The surface covered here is a patch of loops and neighbouring helices, mixing nonpolar side chains, lysines and exposed backbone. It belongs to a thioredoxin-like fold domain-containing protein from Methanosarcinales, possibly one domain of it, and the binder is a nanobody. All structures and binding effects below are computed, and none has been measured.

Target sequence: MKHEIEIFTSGCYLCREAVEIVEKAKCSECTLTEYNLAEKCESEICLAKAKKYGIKAMPTIVVDGRIAIEGKPTVEKVKKVLGM

Starting nanobody: QVQLVESGGGLVQAGGSLRLSCAASGRISRFLAMGWFRQAQGKEREFVATIFLITDDTYYTNSVKGRFTISRDDATNTVYLQMNSLKPEDTAIYYCAATRYGSSDETDLAEEYQYWGQGTQVTVSS

Structure prediction before any mutation:
Amino acid sequence: MKHEIEIFTSGCYLCREAVEIVEKAKCSECTLTEYNLAEKCESEICLAKAKKYGIKAMPTIVVDGRIAIEGKPTVEKVKKVLGM
Amino acid sequence: QVQLVESGGGLVQAGGSLRLSCAASGRISRFLAMGWFRQAQGKEREFVATIFLITDDTYYTNSVKGRFTISRDDATNTVYLQMNSLKPEDTAIYYCAATRYGSSDETDLAEEYQYWGQGTQVTVSS
């Protein structure tokens, strides 16, 4: 099953670990987009998406347009959310 | 590196008001949350208020609800704590704190904040 995964990060060490965990755990057909709100996202698009979803945790993983994991993920939790 | 500098503390009579400021050395929009904690002599540091900088949602400890208001000014990279109807039990050192990560369930916990100011003394006389 193909999922669209968005990860919201703040450029912190825990956020980088979260990106690596999601990359390792995700399905091969899944897409992953990182929105780094602190250091790499200078456009209004990243902030607009964060506000749209109501992001109140960093990192946050959004799957198919819905918040799925708030805070530091594990490989097991990512696989569960993706139905793997 | 992030620096937080508090100001606005002082001596005030009960029923009075003070506004605390916390100026950050960088853009506050890059934090998940900023907030205020306080520590009275002989007590542990306790949560006062926090603001989520993406959503502008605010949270307060019960004893200050309706009296204290946290707010932000992105142009000056400053977070404020407006303290009205002050009571002697509000006497404490007030600390500004900030974090780039964590969750909303834990922002009332001091250990979830990465950056801290030096503190400013608030003394409320009866």

Residues are numbered sequentially along each chain, without an antibody numbering scheme. Changes are always in the binder, whose recognition loops are CDR1, CDR2 and CDR3. Each candidate is built on the best design so far and compared with it.

## Candidate 1: CDR2

What does Y59T do to the starting design? The predicted effect is negative. Binder Y59 hydrogen-bonds to target K56, and with threonine the complex cannot be modelled reliably. Threonine keeps a hydroxyl but probably holds it too close to the backbone to reach the lysine.

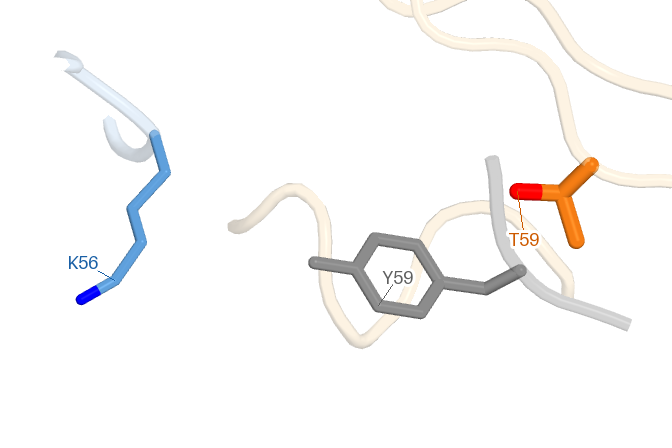
Y59T beside target K56, with the old side chain gray, the new one orange and target residues blue. The close-ups each come from a single predicted structure, whose polar contacts are dashed; the text goes by what most predictions agree on, which may be fewer bonds.

## Candidate 2: Two tyrosines

How does Y59H+Y101D fare? It is predicted to impair binding, and no dependable pose emerges. Histidine may fall short of target K56, while aspartate puts a charge where the CDR3 ring of Y101 lies against target C12, L14 and M58. Either could be responsible.

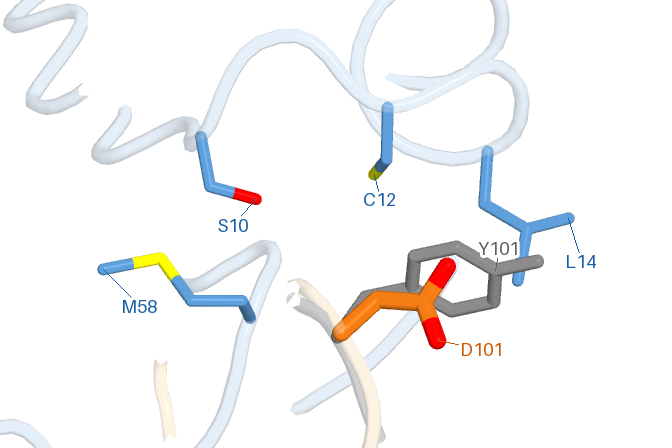
Y101D with target S10, C12, L14 and M58.

## Candidate 3: Branching and charge

What happens with I54L+Y101D? The predicted effect is negative. In CDR2, I54 nestles among target L37, A50, K51 and I55. Leucine is equally nonpolar but branches differently, and aspartate again removes the ring at 101. The binder's placement becomes uncertain, and the two changes cannot be separated.

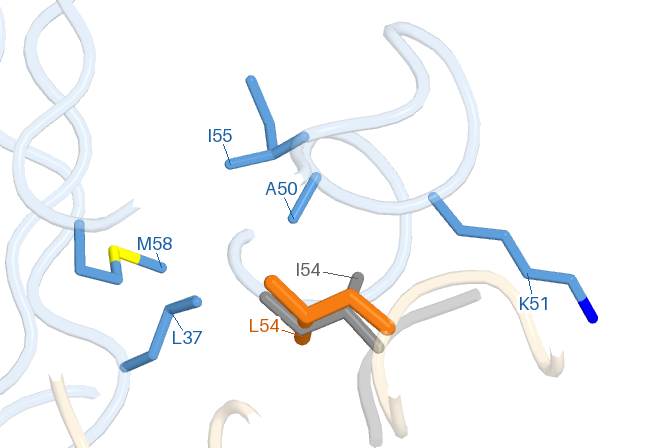
I54L with target L37, A50, K51, I55 and M58.

## Candidate 4: The CDR3 glycine

What follows from G102Q? This change is predicted to impair binding. Binder G102 forms a backbone-to-backbone hydrogen bond with target M58, and glutamine leaves no trustworthy pose. So close an approach may leave little room for a side chain.

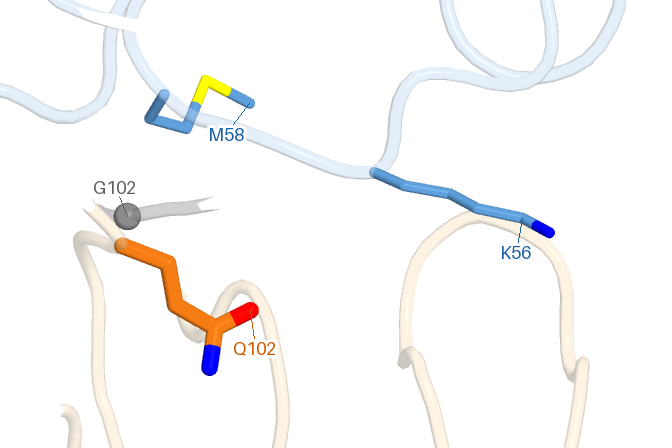
G102Q near target K56 and M58.

## Candidate 5: Small additions

How does D57E+G102S compare? Its predicted effect is negative, and the docking is unresolved. In CDR2, D57 forms a salt bridge with target K56, and glutamate keeps the charge but moves it outward. Serine may crowd the backbone bond to target M58. Each is a plausible cause.

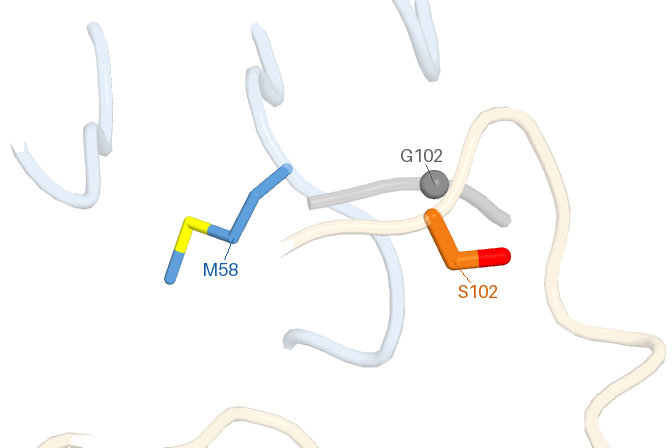
G102S beside target M58.

## Candidate 6: Polar residues in CDR2

What comes of F52R+D57S? The pair is predicted to impair binding. Binder F52 rests against target K56, while D57 complements that lysine's charge. Adding a positive charge and removing a negative one probably makes this spot less welcoming to lysine, though no reliable structure shows it.

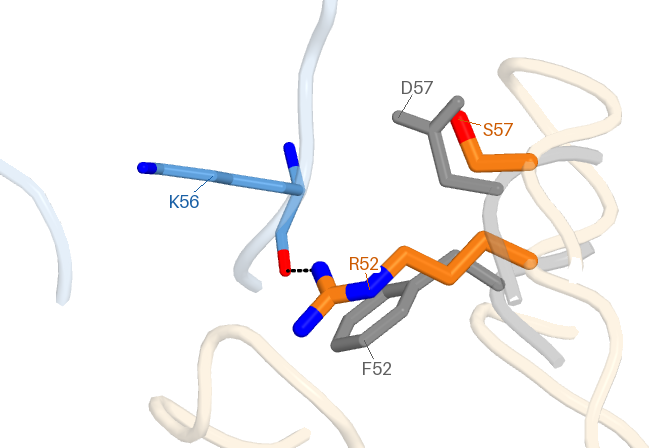
F52R+D57S around target K56.

## Candidate 7: Two asparagines

Where does I54N+R100N lead? To a negative predicted effect. Asparagine brings a polar amide to the largely nonpolar setting of I54, beside target L37, A50 and I55. In CDR3, R100 bonds to target S10 through its backbone, which asparagine could also do. That casts suspicion on I54N, but the pose is uncertain and neither change is isolated.

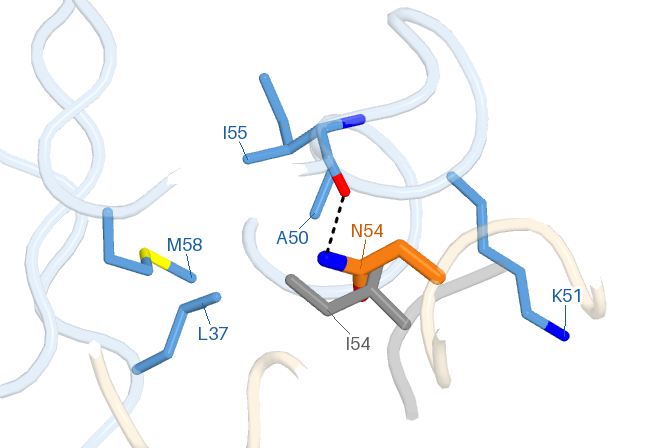
I54N among target L37, A50, K51, I55 and M58.

## Candidate 8: CDR1

What does R27W bring? The predicted effect is positive, and this becomes the best design so far. Neither the arginine nor the tryptophan touches the target consistently, so the contacts do not explain the gain. W27 is carried forward.

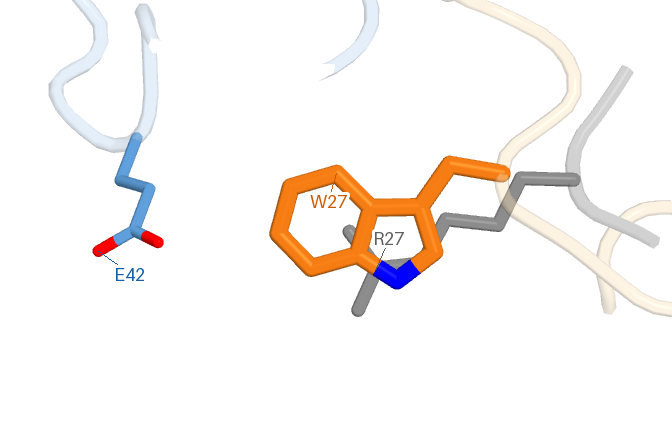
R27W with target E42.

## Candidate 9: A pair in CDR3

How does R100F+G102S do on the new background? It is predicted to impair binding, with no settled pose. Binder R100 now hydrogen-bonds to target S10 through both backbone and side chain, and phenylalanine cannot supply the side-chain bond. Serine again replaces the glycine facing target M58, so the cause is ambiguous.

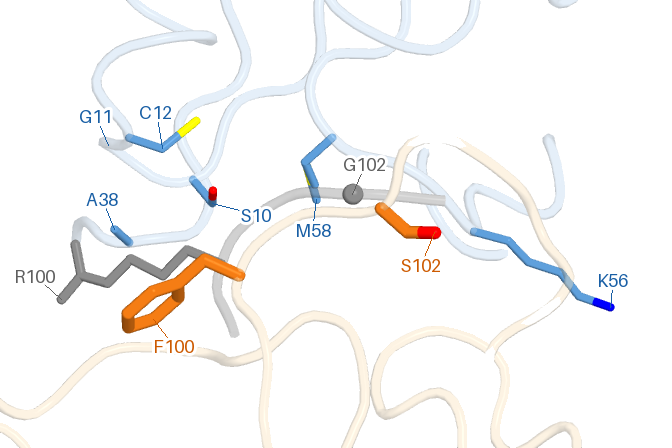
R100F+G102S with target S10, G11, C12, A38, K56 and M58.

## Candidate 10: Two hydroxyls

What is the result of R30T+F52Y? The predicted effect is negative. Threonine shortens the CDR1 side chain lying against target A38, and tyrosine adds a hydroxyl to the ring beside target K56. The model cannot place this binder with confidence, leaving open which change matters.

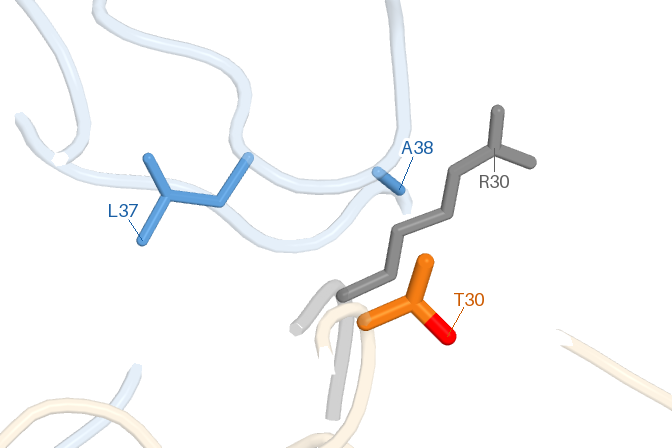
R30T near target L37 and A38.

## Candidate 11: An amide at 102

What about G102N? It is predicted to impair binding severely, and no credible complex remains. As with glutamine, a single substitution is enough. Glycine's tiny size or unusual backbone freedom may be what lets CDR3 pair with target M58.

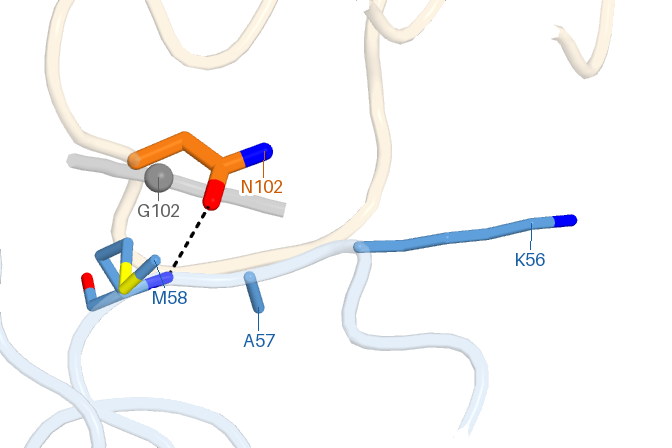
G102N with target K56, A57 and M58.

## Candidate 12: An isomer in CDR1

How does L32I turn out? The predicted effect is negative. Binder L32 sits against target K56, A57 and M58, whereas the isoleucine version has no well-defined pose. Isoleucine branches nearer the backbone, suggesting that shape matters here as well as nonpolar character.

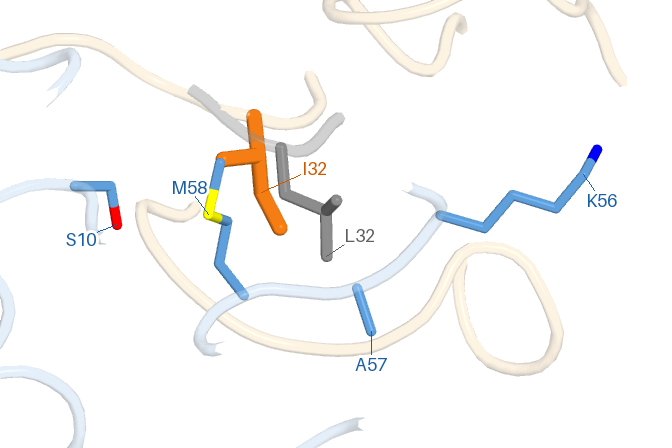
L32I with target S10, K56, A57 and M58.

## Candidate 13: Leucine and glutamate

What does I54L+G102E do? It has a strongly negative predicted effect, and the binding mode is unclear. Leucine reshapes the contact with target L37, A50, K51 and I55, while glutamate adds bulk and charge opposite target M58. The glycine's sensitivity could account for this, so leucine's own cost remains unknown.

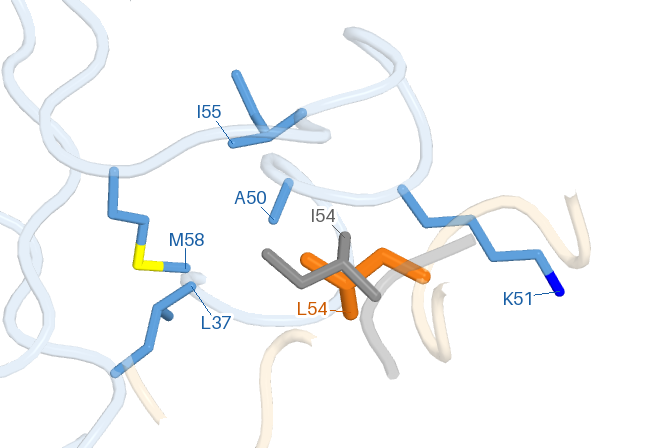
I54L beside target L37, A50, K51, I55 and M58.

## Candidate 14: Aromatic positions

How does F52W+Y101L compare? It is predicted to impair binding. Tryptophan enlarges the ring next to target K56, and leucine removes the flat surface against target C12, L14 and M58. Both retain nonpolar character, so fit may be the problem, but no firm pose is available to check.

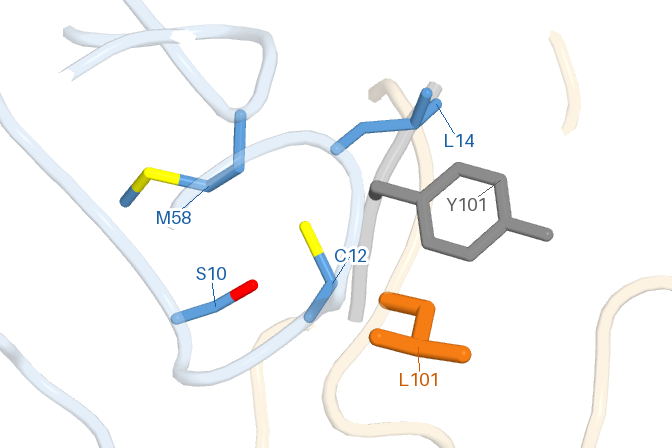
Y101L with target S10, C12, L14 and M58.

## Candidate 15: Removing a side chain

What happens with L32G? The predicted effect is strongly negative, and the binder finds no convincing position. Glycine removes the side chain covering target K56, A57 and M58 and may loosen CDR1. The milder loss with isoleucine suggests that both bulk and shape count.

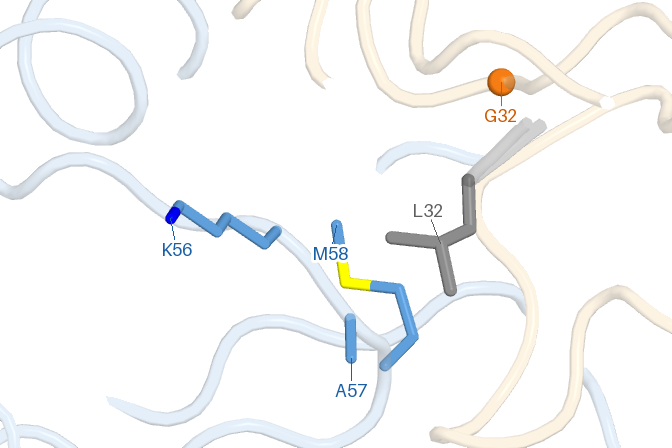
L32G near target K56, A57 and M58.

## Candidate 16: CDR1 and CDR3

What does S29Y+R100N produce? It is predicted to improve binding greatly, and both changes join W27 in the best design so far. Where S29 touches only target L47, Y29 also reaches target K51, plausibly because a broad ring suits leucine and the nonpolar stem of lysine. N100 keeps the backbone bond to target S10, gives up arginine's side-chain bond, and rests against target C12.

The interface also shifts. Binder W27 now meets target L37, C46 and L47, while I54 loses its contact with target L37, and T55 and D57 stop pressing on target K56. The gain may come from this new seating, and it belongs to the pair.

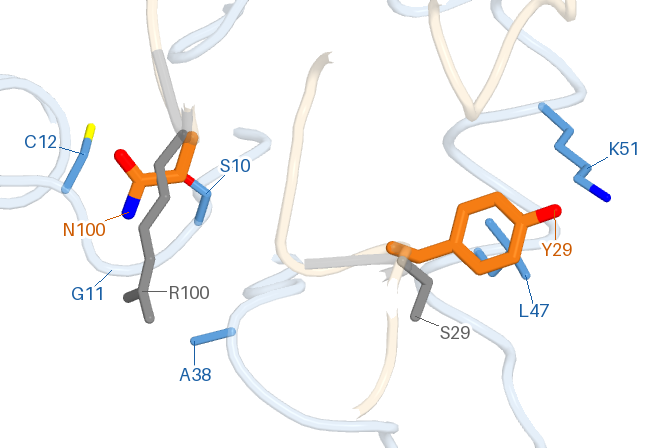
S29Y+R100N with target S10, G11, C12, A38, L47 and K51.

## Candidate 17: Two arginines

What follows from W27R+N100R? The predicted effect is strongly negative. Binder W27 spreads across target L37, E39, K40, C46 and L47, whereas arginine finds no lasting partner. R100 keeps the backbone bond to target S10 but leaves target C12. Binder Y29 loses target K51, and Y101 loses target Y13.

Binder T55 and D57 return to target K56, salt bridge included, without making up the loss. Y29 is still present, so it appears to need W27, N100 or both. Neither reversal is kept.

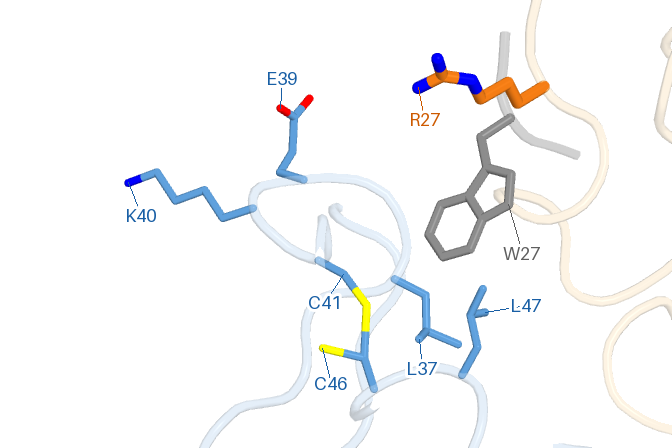
W27R with target L37, E39, K40, C41, C46 and L47.

## Candidate 18: Further along CDR3

How does S103D+D105L fare? It is predicted to improve binding, and both changes are carried forward. Binder S103 only grazes target K56 and A57, while D103 lies against target E70 and G71. Position 105 has no persistent contact with either side chain.

Elsewhere, binder R30 gains hydrogen bonds to the backbone of target L37 and A38, and Y101 loses target M58. The added contacts may outweigh the expected repulsion between D103 and target E70, but neither change can be credited individually.

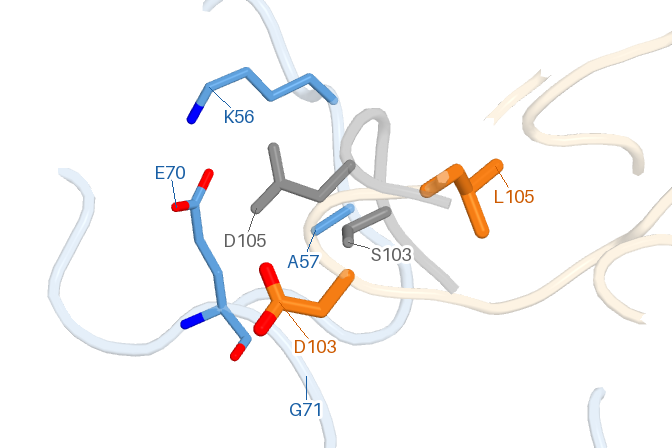
S103D+D105L with target K56, A57, E70 and G71.

## Candidate 19: Nonpolar residues in CDR3

What does N100F+D103L do? It is predicted to impair binding sharply, leaving the pose in doubt. Phenylalanine may fit poorly where N100 meets target S10 and C12. Leucine removes the like-charge pairing with target E70 but puts a greasy group beside that acid. Any relief from repulsion does not rescue the pair.

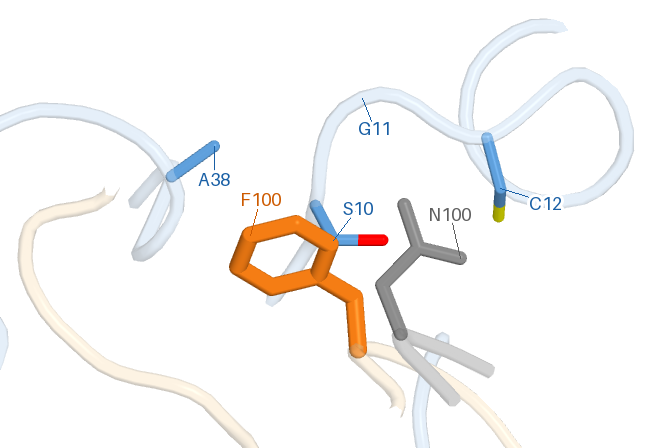
N100F with target S10, G11, C12 and A38.

## The best design and what the target favors

The overall best is candidate 18, carrying R27W+S29Y+R100N+S103D+D105L. Its interface is modelled with confidence, and it is predicted to bind far better than the start.

Final nanobody: QVQLVESGGGLVQAGGSLRLSCAASGWIYRFLAMGWFRQAQGKEREFVATIFLITDDTYYTNSVKGRFTISRDDATNTVYLQMNSLKPEDTAIYYCAATNYGDSLETDLAEEYQYWGQGTQVTVSS

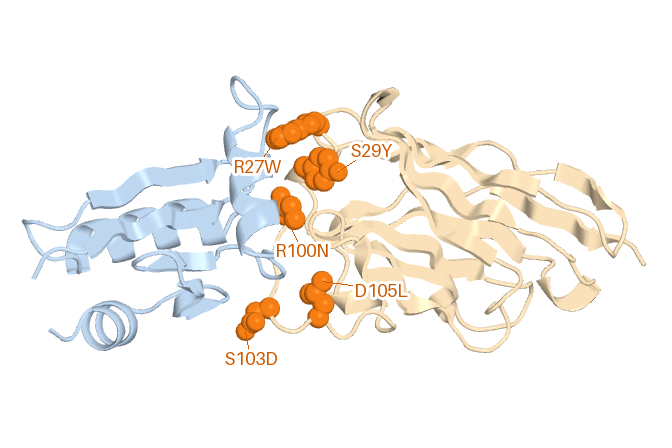
The whole final complex, with the target pale blue, the binder pale orange and side chains that differ from the start as orange spheres.

In CDR1, the predictions favor broad aromatic side chains: W27 over target L37, C46, L47 and their neighbours, and Y29 against target L47 and K51. They also favor leucine at binder 32, beside target K56 and A57. Binder R30 anchors the loop to the backbone of target L37 and A38, and in CDR2 the nonpolar I54 covers target A50, K51 and I55.

In CDR3, they favor glycine at 102 for backbone pairing with target M58. The compact, polar N100 sits by target S10 and C12, the aromatic Y101 against target C12, Y13 and L14, and D103 by target E70 and G71. Support for Y29, R30, I54, N100, Y101, D103 and L105 comes only from combined changes.

The predictions argue most clearly against adding a side chain at binder 102 or trimming or rebranching L32, and the starting design also disfavors Y59T. Restoring the arginines at 27 and 100 together is costly, as is pairing F100 with L103. Overall, they favor close nonpolar fit and backbone hydrogen bonds, even with the salt bridge to target K56 gone and like charges left nearby, binder D103 by target E70 and binder framework R72 by target K51.